Q: The target is the Co2+/Mg2+ efflux protein ApaG from a Saprospiraceae bacterium: MTSLTTKGVNVDIKVDFHTESDTDGRAGFIFIYHISIRNHNRFPVQLLSRHWRIFDSNGEVRYVDGEGVVGLQPIIEPDQIFDYSSFCNLSTELGTMSGTYTLENLHSGNLFEVDIPTFELATPAIMN
The starting binder is a nanobody, numbered sequentially along its chain: EVQLVESGGGLVQAGGSLRLSCVASGITFGIKNMAWYRQPPGNERDWVATILEEDTYYADSVKGRFTVSRDNAKNTLYLQMNSLEPEDTATYYCWDITGNIWGQGTLVTVSS

Modelled complex:
């Protein structure tokens, strides 16, 4: 489990290896990540967008940018938690993900970024 | 409240076919990222098949025999099981990956 708090917003991450895949003759490794976002501020926040950096141990780097998460732009009230899960496909058995969320302080209208701490994607076979 | 309800299980002879359904209600995220698992009697729950958006993935033991599909209008996930073998006997569960919600399971028994 990896955890980080930025500007009163905590991001907790757990990762599970799901399966190998074979798409168009290419091997793939599917990881499911579970994210919990807790708002410790006294104001509600809205998650507007995400930015991901995905590193694959073969040296490839990908970026994913999008509105919201899982088709939602959740509003997270003070002391509330929003949980979601999603997936990442790597070409190798080892890589990392990191990034940011852009949130809005719904009382002020100000936007701010919250860090997604770097976390490792590794299959059971490669873990020591 | 999100609920997943599996159906379509039953007794079938080896070589037969069944189609399982998993109906989602109260779902917030849609049914884009879903999986089927099975638990043989007295054993651990094993992965069967996964659908992630438009892509499908299968355990080696079911490739070519099982097909996972989705009907978004009905919020229903399907598992078409052909050429059933006694080793396919298990309780089959659907899993909403995004929300981390499991169904109650439906029993499939394949007789020799």
């Amino acid at each position: 489990m990896t955890s980080l708090t930025t500007k009163g917003v905590n991001v907790d991450i757990k990762v599970d290896f799901h399966t190998e895949s074979d798409t168009d003759g290419r091997a793939g490794f599917i990881f499911i990540y579970h994210i919990s976002i807790r708002n410790h501020n006294r104001f509600p926040v809205q998650l507007l967008s995400r930015h991901w950096r995905i590193f694959d141990s073969n040296g490839e780097v990908r970026y994913v940018d999008g509105e919201g998460v899982v088709g939602l732009q959740p509003i997270i009230e003070p002391d509330q938690i929003f949980d979601y899960s999603s997936f990442c496909n790597l070409s190798t058995e080892l890589g990392t993900m990191s990034g940011t969320y852009t949130l809005e302080n719904l009382h002020s209208g100000n936007l701010f970024e919250v860090d997604i701490p770097t976390f490792e994607l590794a299959t059971p076979a490669i873990m020591n | 409240e999100v609920q997943l309800v599996e159906s379509g299980g039953g007794l079938v002879q080896a070589g037969g076919s069944l189609r399982l359904s998993c109906v989602a209600s109260g779902i917030t995220f849609g049914i884009k990222n879903m999986a089927w698992y099975r638990q043989p009697p007295g054993n651990e729950r094993d992965w069967v098949a996964t659908i992630l958006e438009e892509d499908t993935y299968y355990a080696d033991s079911v490739k070519g025999r099982f097909t996972v599909s989705r009907d978004n209008a009905k919020n229903t996930l399907y598992l078409q099981m052909n050429s059933l073998e006694p080793e396919d006997t298990a309780t089959y569960y659907c899993w909403d990956i995004t929300g981390n919600i499991w169904g109650q399971g439906t029993l499939v028994t394949v007789s020799s």
How does it sit?

A: It lies against the target's strands and a neighboring loop. Framework Y37 and W47 and CDR2's T50 meet target H18, while the rest of CDR2 reaches S21, I30 and F87. CDR3 covers target I32 and pairs backbones with S85, and CDR1 touches F87 and the loop at V70 and L72. All structures and binding changes here are computed predictions, not observations.

Q: What's the likely effect of N33->L with L52->Y?

A: Likely a large loss in binding, so the start remains the reference. Both original residues rest on target F87, and L52 also meets I30. The candidate has no reliable pose, though tyrosine may be too bulky there.

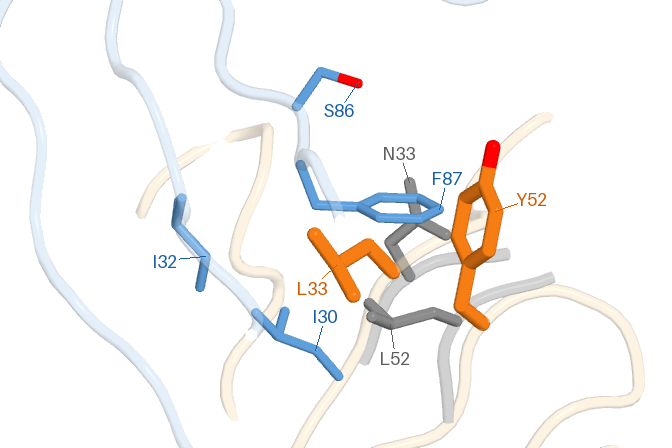
N33->L and L52->Y are overlaid on the reference pose near target I30 and F87, with old side chains gray, new ones orange and target residues blue. Here and below, any dashes link polar atoms that lie close in one sampled model; a bond that most other predictions lack is treated as absent in the text.

Q: How do K32->D, L52->F and T56->L look for binding?

A: Very poor; predicted binding deteriorates sharply, with no dependable pose. Of these binder residues, only L52 has steady target contacts in the reference, making it the natural suspect.

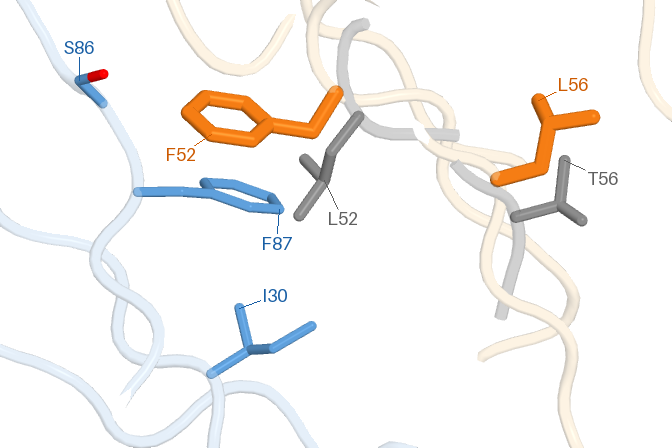
L52->F and T56->L are shown with target I30, S86 and F87.

Q: Predict the direction in which L52->W, E53->L and Y57->I shift affinity.

A: Steeply downward; affinity likely drops, and the pose becomes uncertain. These substitutions alter CDR2's contacts with target S21, I30 and F87 all at once, so the blame cannot be divided.

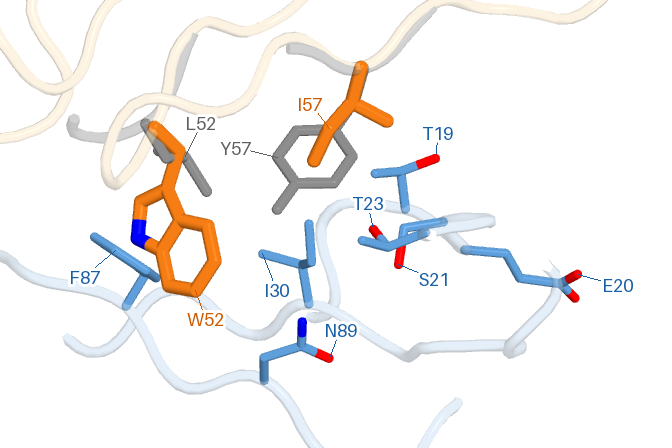
L52->W and Y57->I are overlaid on the reference pose near target S21, I30 and F87.

Q: What's the likely effect of T28->L with T98->N?

A: Likely a gain, and this candidate becomes the reference. In CDR3, N98 keeps threonine's packing on target V70 and backbone pairing with S85, and its amide adds a hydrogen bond to the S85 backbone. That plausibly helps secure the strand edge. In CDR1, L28 only grazes target L72, but F29 gains contact with Y84, so either substitution could contribute.

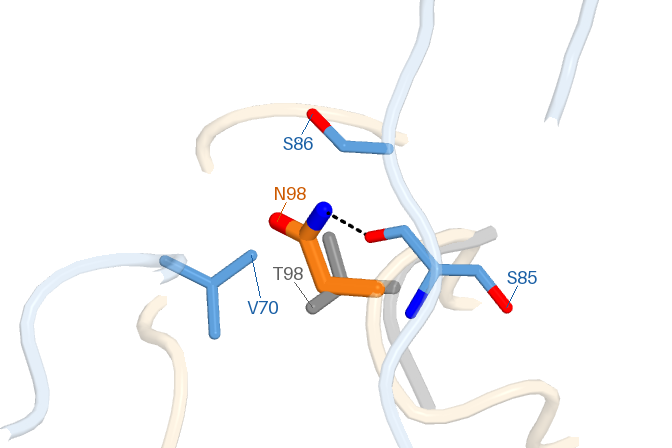
T98->N is shown with target V70, S85 and S86.

Q: How does L52->Y with I97->A look?

A: Very poor; binding is predicted to fall heavily, and no convincing pose emerges. Alanine would remove most of CDR3 I97's hydrophobic contact with target I32, while tyrosine may crowd I30 and F87.

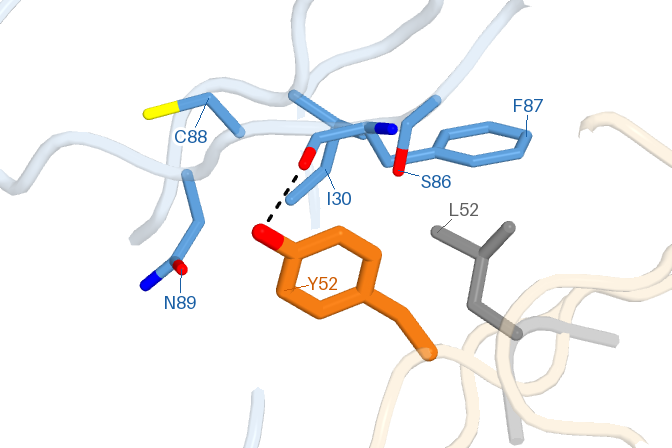
L52->Y is shown with target I30, F87 and nearby residues.

Q: Which way do F29->L, L52->T and Y57->F shift affinity?

A: Far downward, by prediction, without a trustworthy pose. In the reference, F29 lies against target V70, L72, F82 and Y84, and Y57 against S21 and I30. Threonine is smaller and more polar than L52, so excess bulk there cannot explain every loss.

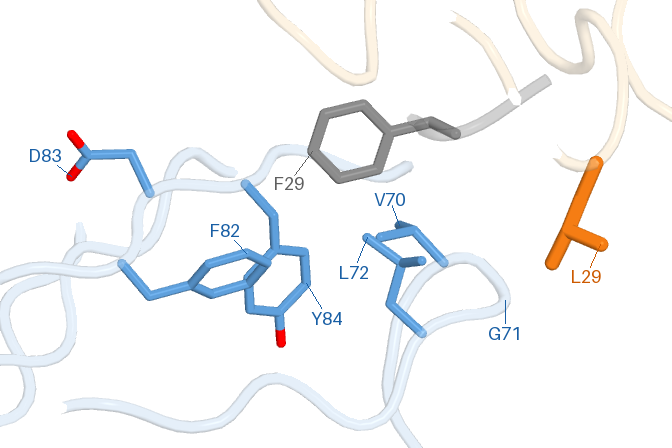
F29->L is overlaid on the reference pose near target V70, L72, F82 and Y84.

Q: What's the likely effect of F29->H with E53->G?

A: Likely a loss. The more polar H29 keeps only target V70 from phenylalanine's hydrophobic patch, and G53 gives up a faint contact with F87. Either change may matter.

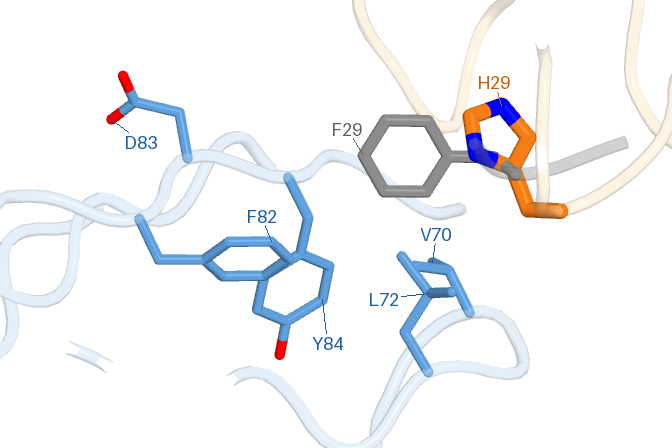
F29->H is shown with target V70, L72, F82 and Y84.

Q: How does T50->S with E53->M look?

A: Poor; modelled binding deteriorates. S50 still hydrogen-bonds to target H18 but, lacking threonine's methyl, no longer packs against it. M53 contacts target F87 more fully than glutamate does, yet the pair loses overall, suggesting that the methyl is useful.

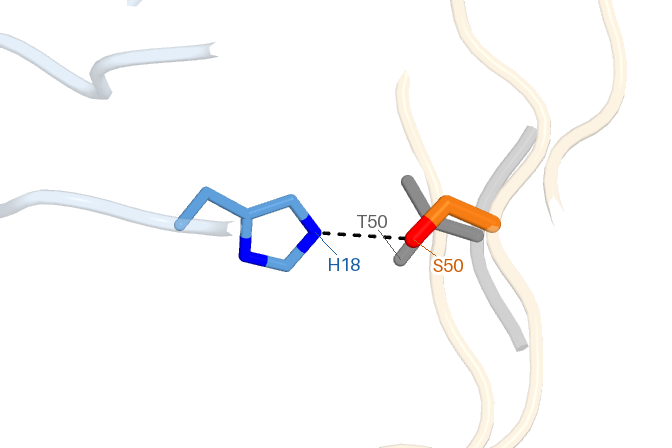
T50->S is shown with target H18.

Q: Predict how Y57->L with N98->I shifts affinity.

A: Sharply downward; affinity likely drops, and the binder has no settled position. Isoleucine cannot make N98's side-chain hydrogen bond to target S85, and leucine replaces the ring lying on S21 and I30. Their effects cannot be separated.

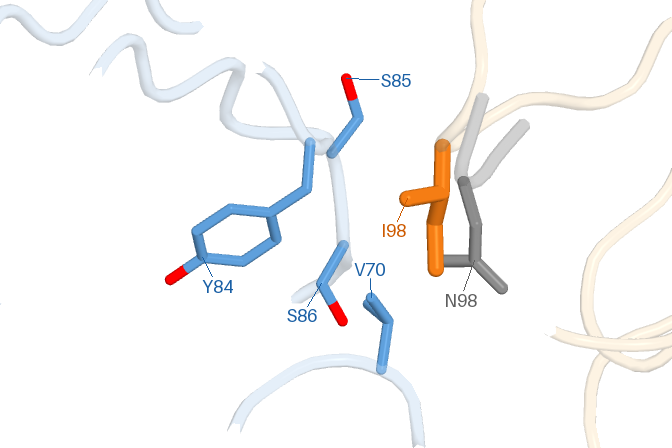
N98->I is overlaid on the reference pose near target V70 and S85.

Q: What's the likely effect of F29->Y, L52->Y and N98->L?

A: Likely a large loss, with no reliable pose to inspect. The candidate brings hydroxyl groups to the hydrophobic patches met by binder F29 and L52, and removes the amide that bonds to target S85.

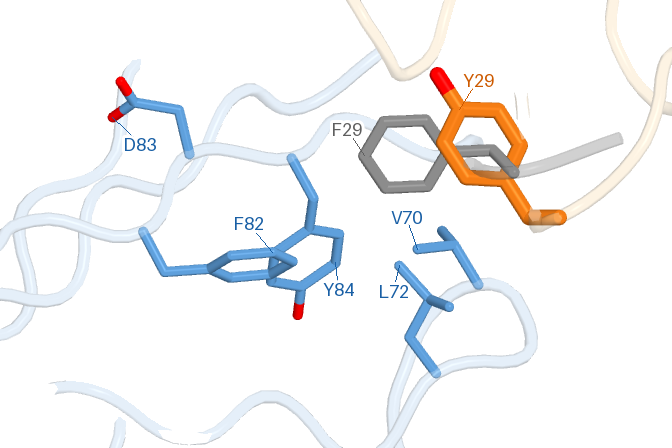
F29->Y is overlaid on the reference pose near target V70, L72, F82 and Y84.

Q: How does L28->F with W95->F look?

A: Poor; predicted binding weakens. F28 improves on leucine's glancing contact with target L72, but the smaller ring at CDR3 position 95 no longer reaches I32. Binder L52 also loses target I30. Packing on these strands may be worth more than the added loop contact.

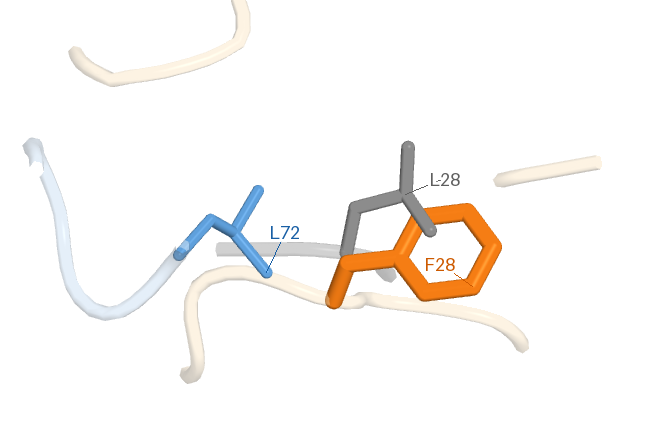
L28->F is shown with target L72.

Q: In which direction do F29->P, E53->D and G99->S shift affinity?

A: Upward; affinity likely rises, and all three enter the reference. P29 trades phenylalanine's broad patch for target G71, D53 packs on F87 where glutamate only brushes it, and position 99 makes no steady contact before or after. Proline might favorably stiffen CDR1, but the contacts alone don't explain the gain.

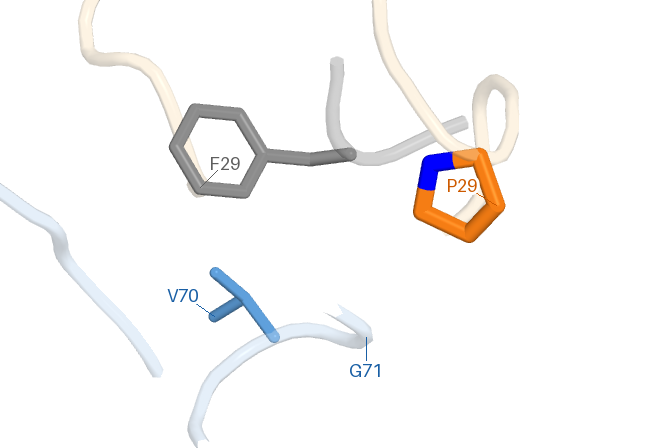
F29->P is shown near target V70 and G71, with the old binder overlaid on the new pose.

Q: What's the likely effect of E54->D with Y57->N?

A: Likely a gain, and both carry forward. Position 54 stays clear of the target. N57 keeps tyrosine's contacts with target T19 and S21 while giving up I30. A small amide may suit those polar neighbors, although its contribution is not isolated.

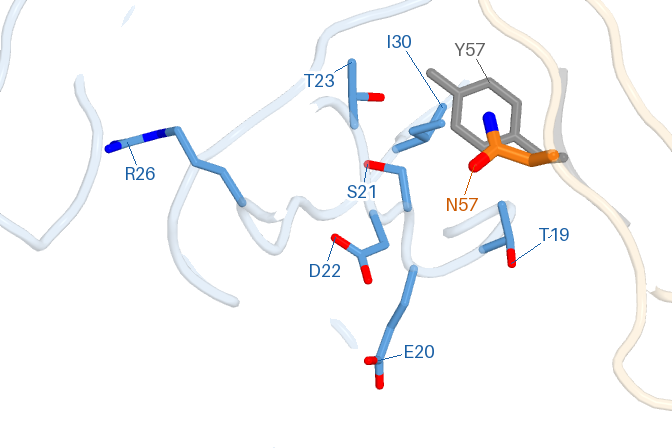
Y57->N is shown with target T19, S21 and I30.

Q: How does K32->P with N98->T look?

A: Very poor; computed binding deteriorates greatly. Restoring T98 preserves the target V70 contact and backbone pairing but removes the extra hydrogen bond to S85, consistent with that bond being valuable. Binder position 32 has no steady contact either way, though proline could distort CDR1.

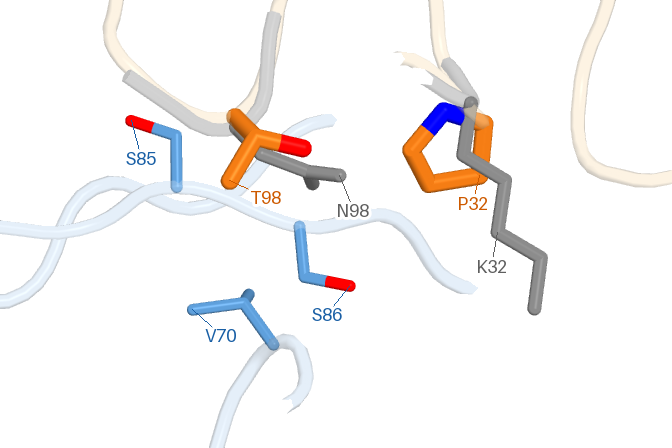
N98->T and K32->P are shown with target V70, S85 and S86.

Q: Predict how L52->F with I97->V shifts affinity.

A: Steeply downward; affinity likely drops, and no credible pose remains. Valine shortens the side chain meeting target I32, while phenylalanine may fit badly against I30 and F87.

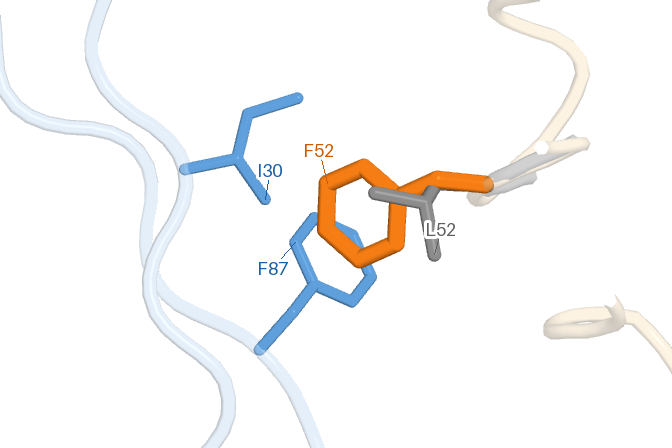
L52->F is overlaid on the reference pose near target I30 and F87.

Q: What's the likely effect of T50->N with D55->Y?

A: Likely a large loss. N50 keeps the hydrogen bond to target H18 but loses the packing, as serine does. Binder W47 also loses its hydrogen bond to H18, while Y37 gains one and packs there. Y55 drops aspartate's slight contact with target T23. The rearrangement around H18 may be costly.

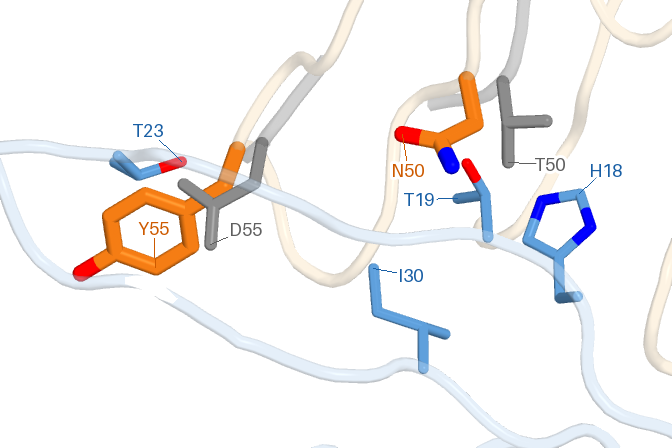
T50->N and D55->Y are shown with target H18, T19, T23 and I30.

Q: Which design comes out best overall?

A: The one carrying T28->L, F29->P, E53->D, E54->D, Y57->N, T98->N and G99->S. It has a confidently modelled interface and is predicted to bind far better than the start.
Its sequence is: EVQLVESGGGLVQAGGSLRLSCVASGILPGIKNMAWYRQPPGNERDWVATILDDDTNYADSVKGRFTVSRDNAKNTLYLQMNSLEPEDTATYYCWDINSNIWGQGTLVTVSS

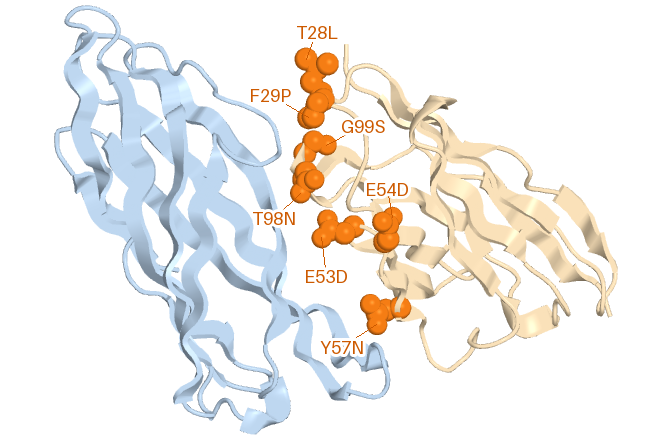
The final complex shows the target in pale blue and the binder in pale orange, with side chains that differ from the start as orange spheres.

Q: What does this target want from a binder?

A: The predictions favor hydrophobic packing on its strands: binder L52 against target I30 and F87, with N33 and D53 also on F87, and W95 and I97 against I32. Target H18 appears to want both packing and hydrogen bonds, which binder W47 and T50 supply. At the edges, they favor an amide at binder 98 bonding to the target S85 backbone, a small polar N57 beside T19 and S21, and P29 against G71.

They argue against aromatics or threonine at binder 52, smaller side chains at 95 or 97, hydrophobic replacements at 98, and losing T50's methyl. Every candidate combines substitutions, so each preference remains an inference.